# Side-chain chemistry at a nanobody interface with a MerR-type protein

A surface that mixes charged and nonpolar side chains poses a double problem: a binder must cover the hydrocarbon while leaving each nearby charge either a partner or access to water. The target here, an HTH merR-type domain-containing protein from Micromonosporaceae, presents such a surface, built mostly from helices. The binder is a nanobody of 115 residues.

Target sequence: MTERTLTVGEAADRVGLTTYTLRWYEQEGLVAPVGRDTAGRRRYTERDLDWLVLLTRLRRTGMPVRDMRRYAELARQGDRTNPARLALLKAHRDRVLARMAELEEDLTVLNYKINSYGSTSGCDA

Starting binder sequence: QLQLVESGGGLVQAGGSMRLSCAASRNIADMSKGWHRQAPGKQRELVAKIWIDRIFYADSVKGRFTISRDNTKNTVYLQMNSLKVEDTAVYYCAAYDIPNPKDYWGQGTQVTVSS

Predicted structure:
């Protein structure tokens, strides 16, 4: 079954990344080697794009690159590593939830400062 | 095992509308899923895809086609409006789980748009 593939530029555009970031993902071992055409140019499949989206979401939540690399390595080993992958993601979820609670507290301070500029005439000692 | 069964295809006049359905034999909520089409003599192309909160449409169908899903029914839909003769193709439902390398495909449903 023939599947249409994308250039590195098309892939970057589709997933909202730069080609710099795609090359960095490859250098860090976060993606498996992508296919290449007869001219040696990278060709991305739709599955490759979905993997890039997942990596980007994990990175945006603050997952350390070392943990992302471990996740990618476990994923390449197949279903037998599902428990290890689950444990890694659960630990990261806990860190994200803790950071969200901290951000909620910081937002309260930010809102106080915003309100104070709207209601004070700036008389400080 | 996952089986995908398309329905809703057929003959429609240009300018008309049609809704395709794809019933999955088990839960596909976390899977990347969507619709591809293959016109005679052409490569199969992605039409629309949905995964979690991300939706993609091919440029040729933007504004005319809408993908949706009902995770409680394990079903993916493609609403096709303002149909053109060039939309004539066999439409395939597809799904796959990331990072699992296995792809699942339906057998396809013919959509024919007459002028």
């Amino acid at each position: 079954m023939t599947e249409r593939t994308l250039t590195v530029g098309e892939a970057a555009d589709r997933v909202g990344l730069t080609t710099y970031t795609l090359r960095w993902y490859e250098q860090e071992g976060l993606v498996a080697p992508v296919g290449r055409d007869t001219a040696g140019r990278r060709r991305y499949t739709e599955r490759d794009l979905d993997w890039l989206v997942l990596l980007t979401r994990l990175r945006r939540t603050g997952m350390p690159v070392r943990d992302m690399r471990r996740y990618a390595e476990l994923a390449r080993q197949g279903d037998r590593t599902n428990p290890a992958r689950l444990a890694l993601l659960k630990a990261h979820r806990d860190r994200v939830l803790a950071r969200m609670a901290e951000l909620e507290e910081d937002l309260t301070v930010l809102n106080y400062k915003i309100n104070s500029y709207g209601s004070t005439s700036g008389c400080d000692a | 095992q996952l089986q995908l069964v398309e329905s809703g295809g057929g003959l429609v006049q240009a300018g008309g509308s049609m809704r395709l359905s794809c019933a999955a034999s088990r839960n596909i909520a976390d899977m990347s899923k969507g619709w591809h089409r293959q016109a005679p003599g052409k490569q199969r192309e992605l039409v629309a895809k949905i995964w979690i909160d991300r939706i993609f449409y091919a440029d040729s169908v933007k504004g005319r086609f809408t993908i949706s899903r009902d995770n409680t029914k394990n079903t993916v839909y493609l609403q096709m409006n303002s149909l053109k003769v060039e939309d004539t193709a066999v439409y395939y439902c597809a799904a796959y789980d990331i990072p699992n390398p296995k792809d699942y495909w339906g057998q396809g449903t013919q959509v024919t748009v007459s002028s």

All structures, and all gains, losses and ties in binding, are computed estimates rather than measurements. Each variant is made from the best design so far, called the reference, and is compared with it. Numbering runs sequentially along each chain and follows no antibody convention.

## The patch around target D50 and W51

With W to K at position 51, in CDR2, the binder is expected to bind less tightly. The binder's tryptophan rests against target D50, V53 and L54, whereas the lysine variant cannot be placed reliably. A flexible cation is probably a poor cover for this partly nonpolar patch, and the swap is dropped.

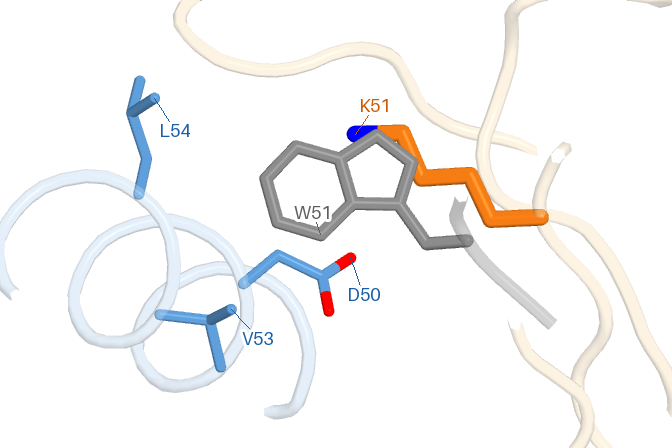
W to K at binder position 51, with the old side chain in gray, the new one in orange and target D50, V53 and L54 in blue. Throughout, dashed lines are the polar contacts of just the one model drawn; only those that persist from model to model count as bonds in the text.

After P to V at position 99, in CDR3, the binder is predicted to bind more loosely. Proline lies against target W51 and A75, and valine yields no dependable model of the complex. Both are nonpolar, so the ring's shape or its restraint of the backbone may be what matters. Proline stays.

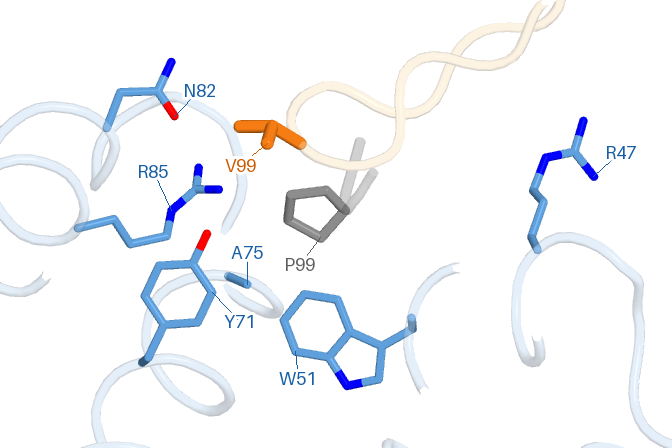
P to V at binder position 99, with target residues including W51, Y71 and A75.

The modelled interface after I to D at position 98 is plausibly less stable. Isoleucine touches target D50 and W51, and no convincing bound arrangement emerges with aspartate. The swap, which is discarded, would remove nonpolar surface and set one carboxylate beside another.

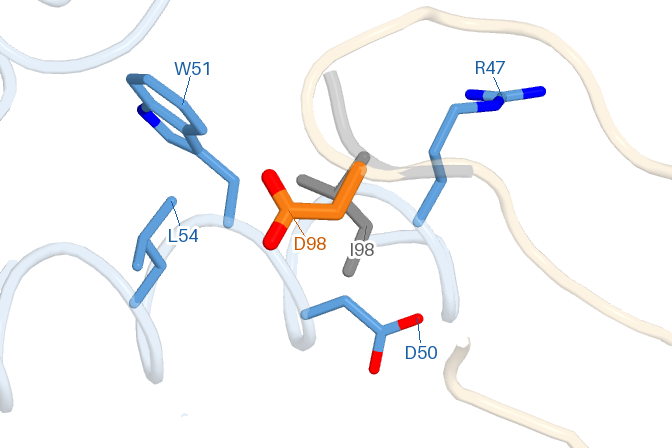
I to D at binder position 98, with target R47, D50, W51 and L54.

If the binder acquires Y to N at position 96, the complex is predicted to be more stable. Asparagine keeps a hydrogen bond to target D50 but gives up tyrosine's bond to the E46 backbone and its packing against R47 and D50. Elsewhere, binder R44 gains a backbone-to-backbone hydrogen bond with target R4, and binder I98 reaches target R47. This resettling may explain the gain, and the variant becomes the reference.

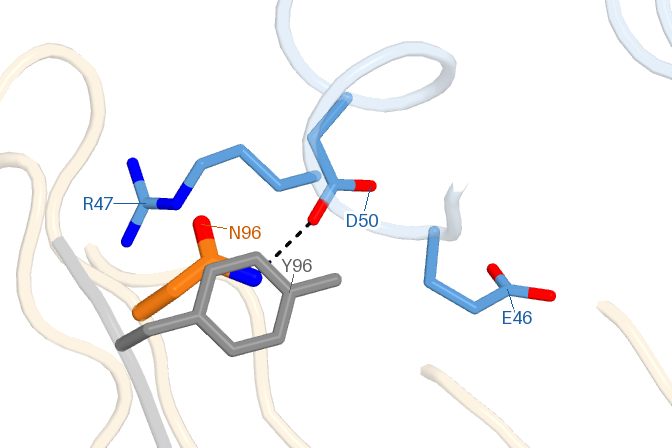
Y to N at binder position 96, with target E46, R47 and D50.

The variant combining P to D at position 99 with K to E at position 102 is computed to be detrimental. Binder D99 gains a salt bridge to target R85 and a hydrogen bond to Y71, while position 102 only grazes target R47 in either form. However, binder W51 loses target D50, and binder I98 loses target R47. These losses may outweigh the new bonds, though neither swap can be blamed alone. Both are dropped.

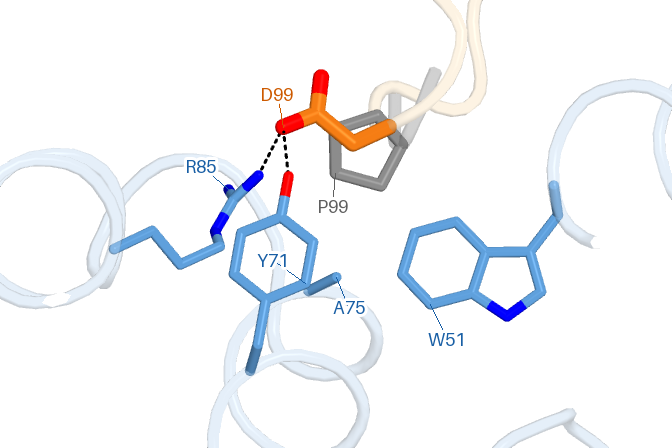
P to D at binder position 99, with target W51, Y71, A75 and R85.

## Target R14 and the approaches to D50

For F to W at position 56, the predicted verdict is neutral. Either ring lies against target R14, so the larger indole appears to add nothing useful. The reference keeps phenylalanine.

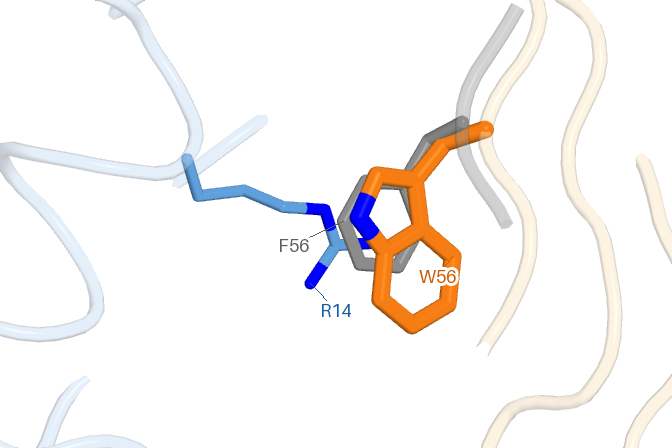
F to W at binder position 56, with target R14.

With S to K at position 32 and F to V at position 56, the binder is expected to bind far less tightly. In the reference, S32 of CDR1 hydrogen-bonds to target D50 and F56 covers target R14, but the variant has no trustworthy placement. Lysine may be too long despite its complementary charge, or valine too small to replace the ring. Neither is kept.

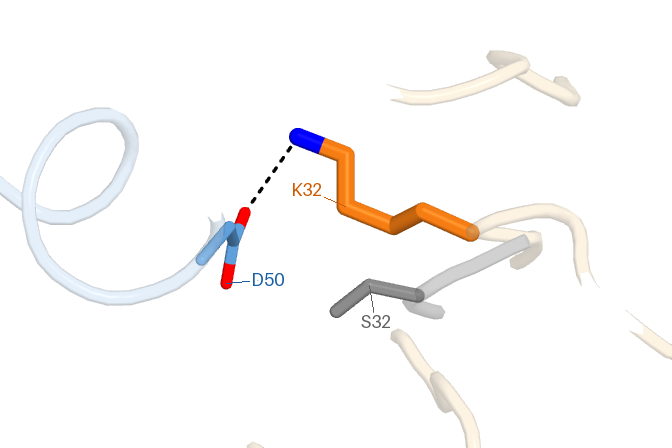
S to K at binder position 32, with target D50.

After S to D at position 32 alone, the binder is predicted to bind much more loosely. Its bound geometry is uncertain, but aspartate would put a negative charge where serine bonds to target D50. A small, neutral hydrogen-bond donor seems to suit this position, and serine remains.

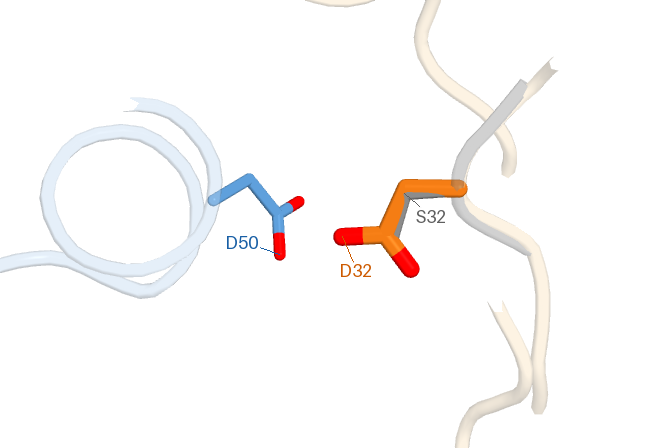
S to D at binder position 32, laid onto the earlier design's pose, with target D50.

The modelled interface after I to H at position 98 is plausibly far less stable. Isoleucine now sits among target R47, D50, W51 and L54, while the histidine variant finds no reliable fit and is set aside. Together with the aspartate result, this suggests a preference for an aliphatic side chain.

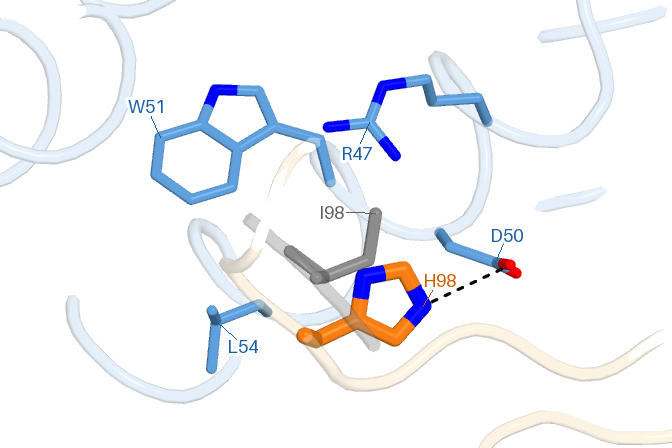
I to H at binder position 98, with target R47, D50, W51 and L54.

## CDR2 along target V53 and L54

Given W to Y at binder position 51, the complex is predicted to be more stable. Tyrosine still meets target D50 and L54 but leaves V53, and the binder shifts. Binder I52 reaches target V53, and the salt bridge to target E46 passes from binder K49 to R54, as does an unfavorable closeness to target R14. The backbone bond to target R4 is lost. The smaller ring may let CDR2 seat better, and Y51 enters the reference.

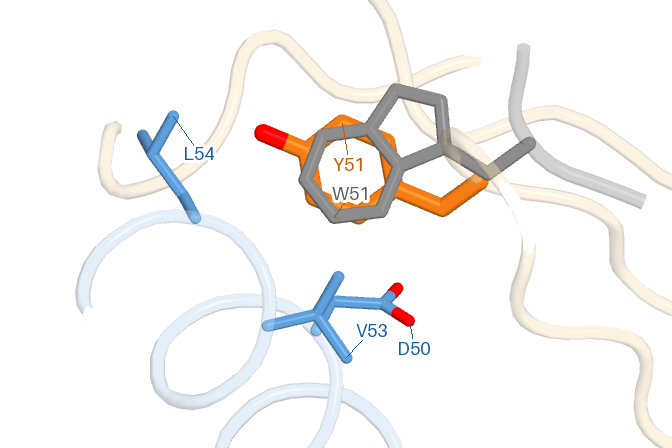
W to Y at binder position 51, with target D50, V53 and L54.

The swap of I to V at position 52 is computed to be detrimental. Isoleucine spans target V53, L54 and R57, whereas valine reaches only V53, and binder Y51 also parts from target L54. One extra carbon apparently helps hold this patch together, so isoleucine stays.

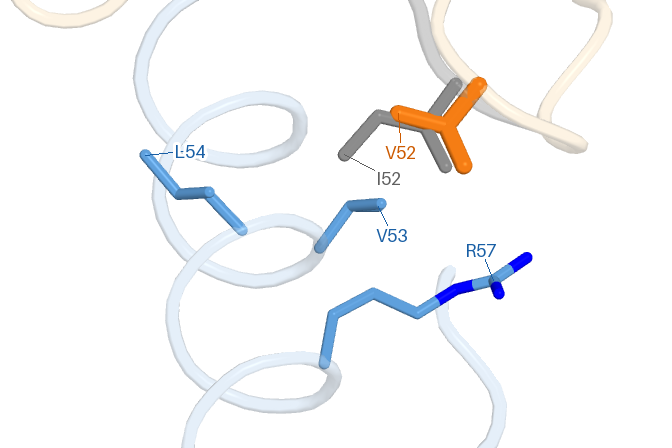
I to V at binder position 52, with target V53, L54 and R57.

For R to N at position 54 with I to V at position 98, the predicted verdict is favorable. Arginine forms salt bridges with target E46 and D50 but sits near the positive R14, while neutral asparagine hydrogen-bonds to both R14 and D50. Valine preserves the contacts with target D50 and W51, and binder Y51 gains target V53. Relief of repulsion is a reasonable explanation, although neither swap is tested alone. Both are carried forward.

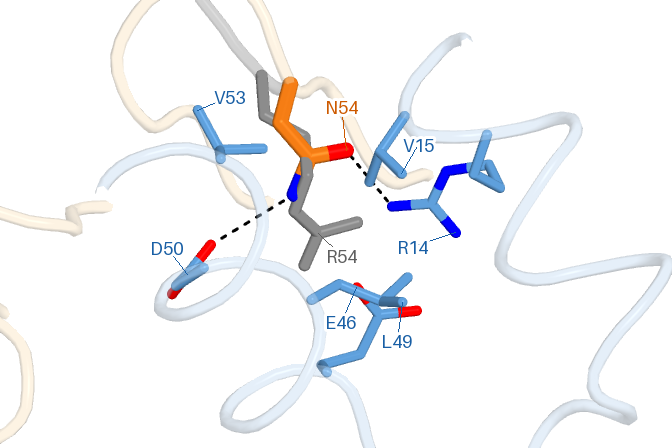
R to N at binder position 54, with target residues including R14, E46, D50 and V53.

With F to Y at position 56, the binder is expected to bind about as tightly. Phenylalanine touches target R4, R14 and E46, and tyrosine only E46. The position seems tolerant of different aromatic rings, and the reference is unchanged.

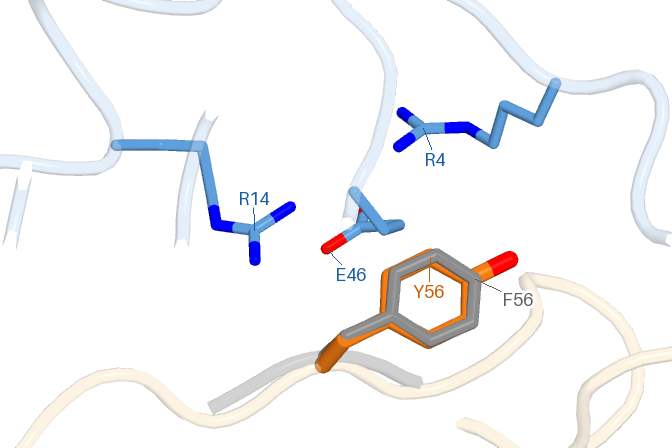
F to Y at binder position 56, with target R4, R14 and E46.

## CDR3 between target R47 and D79

After N to Y at position 96 and P to R at position 101, the binder is predicted to bind more tightly. The restored tyrosine leans on target R47, which asparagine by now hardly reaches. Position 101 trades a backbone hydrogen bond to target R47 for a bond to the backbone of R76, while binder N100 gains target D79 and binder P99 moves from target A75 to L54. Both swaps enter the reference. Since asparagine is favored at 96 in an earlier setting, the gain may reflect the arginine or the altered surroundings.

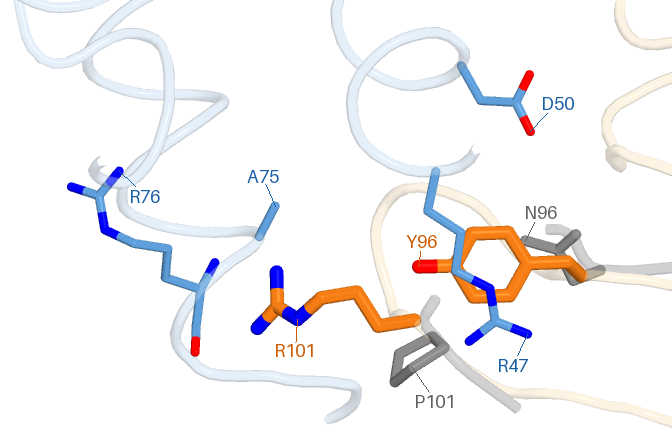
P to R at binder position 101 and N to Y at 96, with target R47, D50, A75 and R76.

The modelled interface after Y to A at position 96 and N to V at position 100 is plausibly as stable as before. Alanine makes no lasting contact, and valine touches target G78 in place of asparagine's hydrogen bonds to N82 and R85. Binder R101 moves from target R76 to R47, perhaps compensating for the missing ring. Neither swap is adopted.

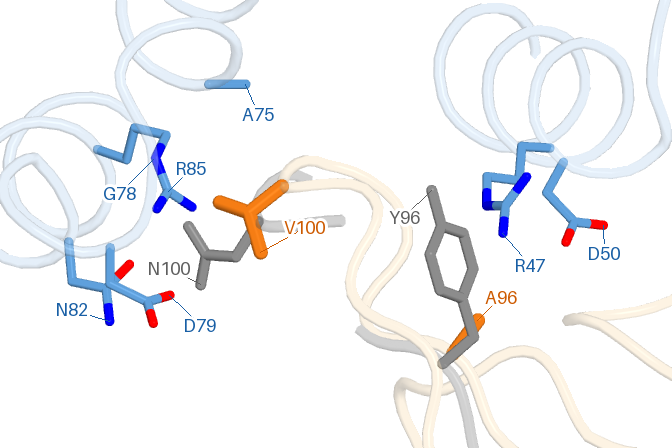
N to V at binder position 100 and Y to A at 96, with target residues including R47, G78, N82 and R85.

## Polar contacts of CDR2 and CDR3

If the binder acquires N to H at position 54, the modelled complex is about as stable as before. Histidine lies against target V15 and V53 without asparagine's hydrogen bonds to R14 and D50, which suggests that those bonds are replaceable. The reference retains asparagine.

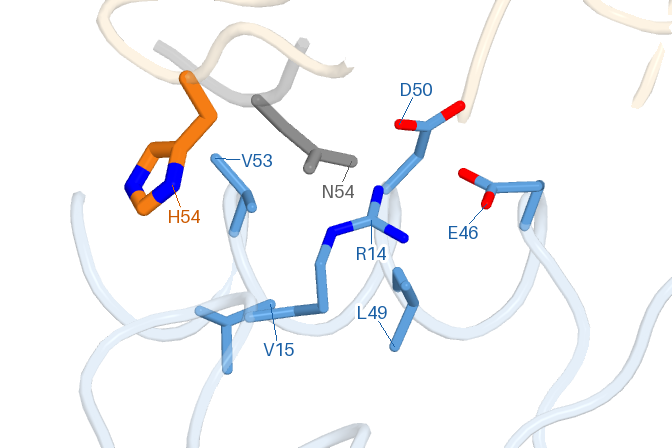
N to H at binder position 54, with target residues including R14, V15, D50 and V53.

The variant pairing N to Q at position 54 with K to Y at position 102 is computed to be detrimental. Glutamine still touches target V53 but lacks the bonds to R14 and D50, and tyrosine forfeits lysine's salt bridge to target D79 without finding a steady partner. Because histidine sheds the same hydrogen bonds harmlessly, the salt bridge may matter more, but the effects cannot be separated. Both swaps are dropped.

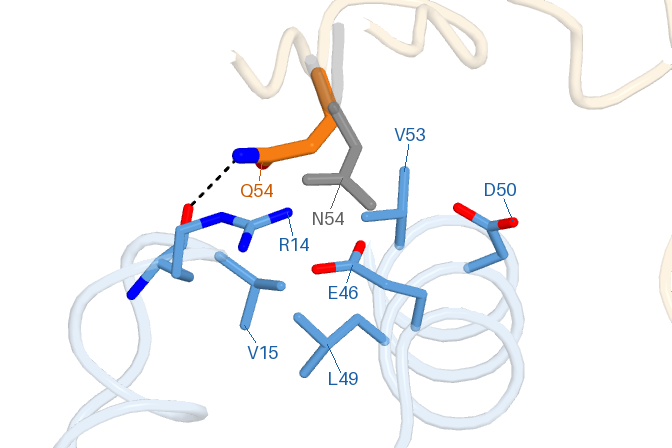
N to Q at binder position 54, with target residues including R14, D50 and V53.

For Y to H at position 51 with D to R at position 103, the predicted verdict is neutral. Histidine stays against target D50 and V53, loses L54 and bonds to the D50 backbone. Arginine turns a salt bridge with target R47 into a meeting of like charges. The contacts do not explain why this costs so little, and the reference stands.

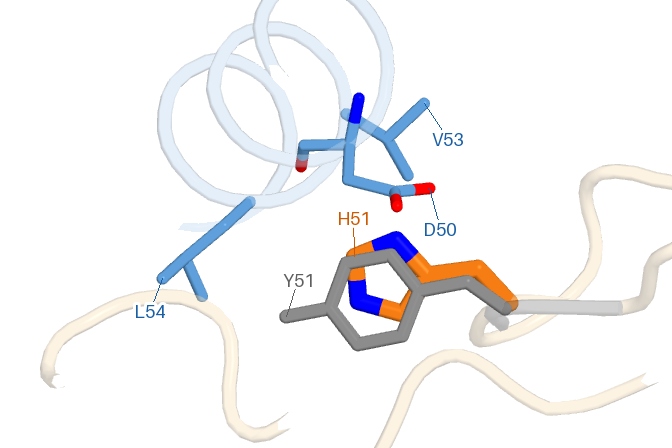
Y to H at binder position 51, with target D50, V53 and L54.

## The interface as a whole

The best design overall is the reference formed by the paired swaps at 96 and 101, and it is predicted to bind far better than the start. It carries W to Y at position 51, R to N at 54, I to V at 98 and P to R at 101, with position 96 back at tyrosine.

Final binder sequence: QLQLVESGGGLVQAGGSMRLSCAASRNIADMSKGWHRQAPGKQRELVAKIYIDNIFYADSVKGRFTISRDNTKNTVYLQMNSLKVEDTAVYYCAAYDVPNRKDYWGQGTQVTVSS

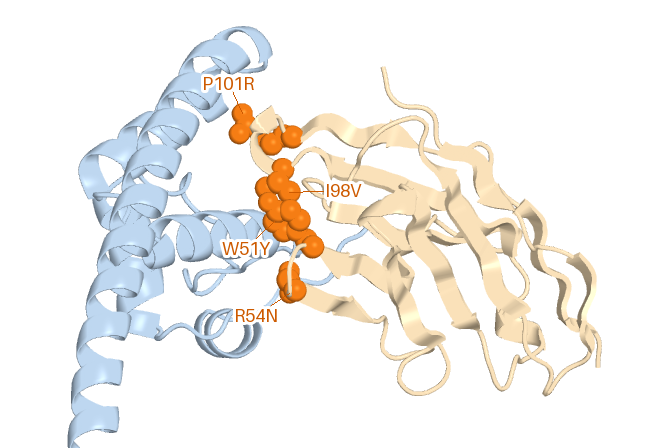
The final complex, with the target in pale blue, the binder in pale orange and side chains that differ from the start as orange spheres.

The predictions favor a binder that gives target D50 polar partners and covers the neighboring W51, V53 and L54. Binder S32, K49 and N54 supply the partners, with a small hydroxyl preferred at 32 and asparagine or histidine acceptable at 54, beside target R14. The cover comes from a modest aromatic ring at binder position 51, isoleucine at 52, a branched aliphatic residue at 98 and proline at 99. Around this core, binder D53, K102 and D103 pair with target R57, D79 and R47, respectively, though no variant isolates their worth. Position 56 accepts several aromatic rings, and the preference at 96 seems to depend on context.

The predictions argue against charged residues at binder position 32, lysine at 51, polar side chains at 98, shortening I52 and replacing P99.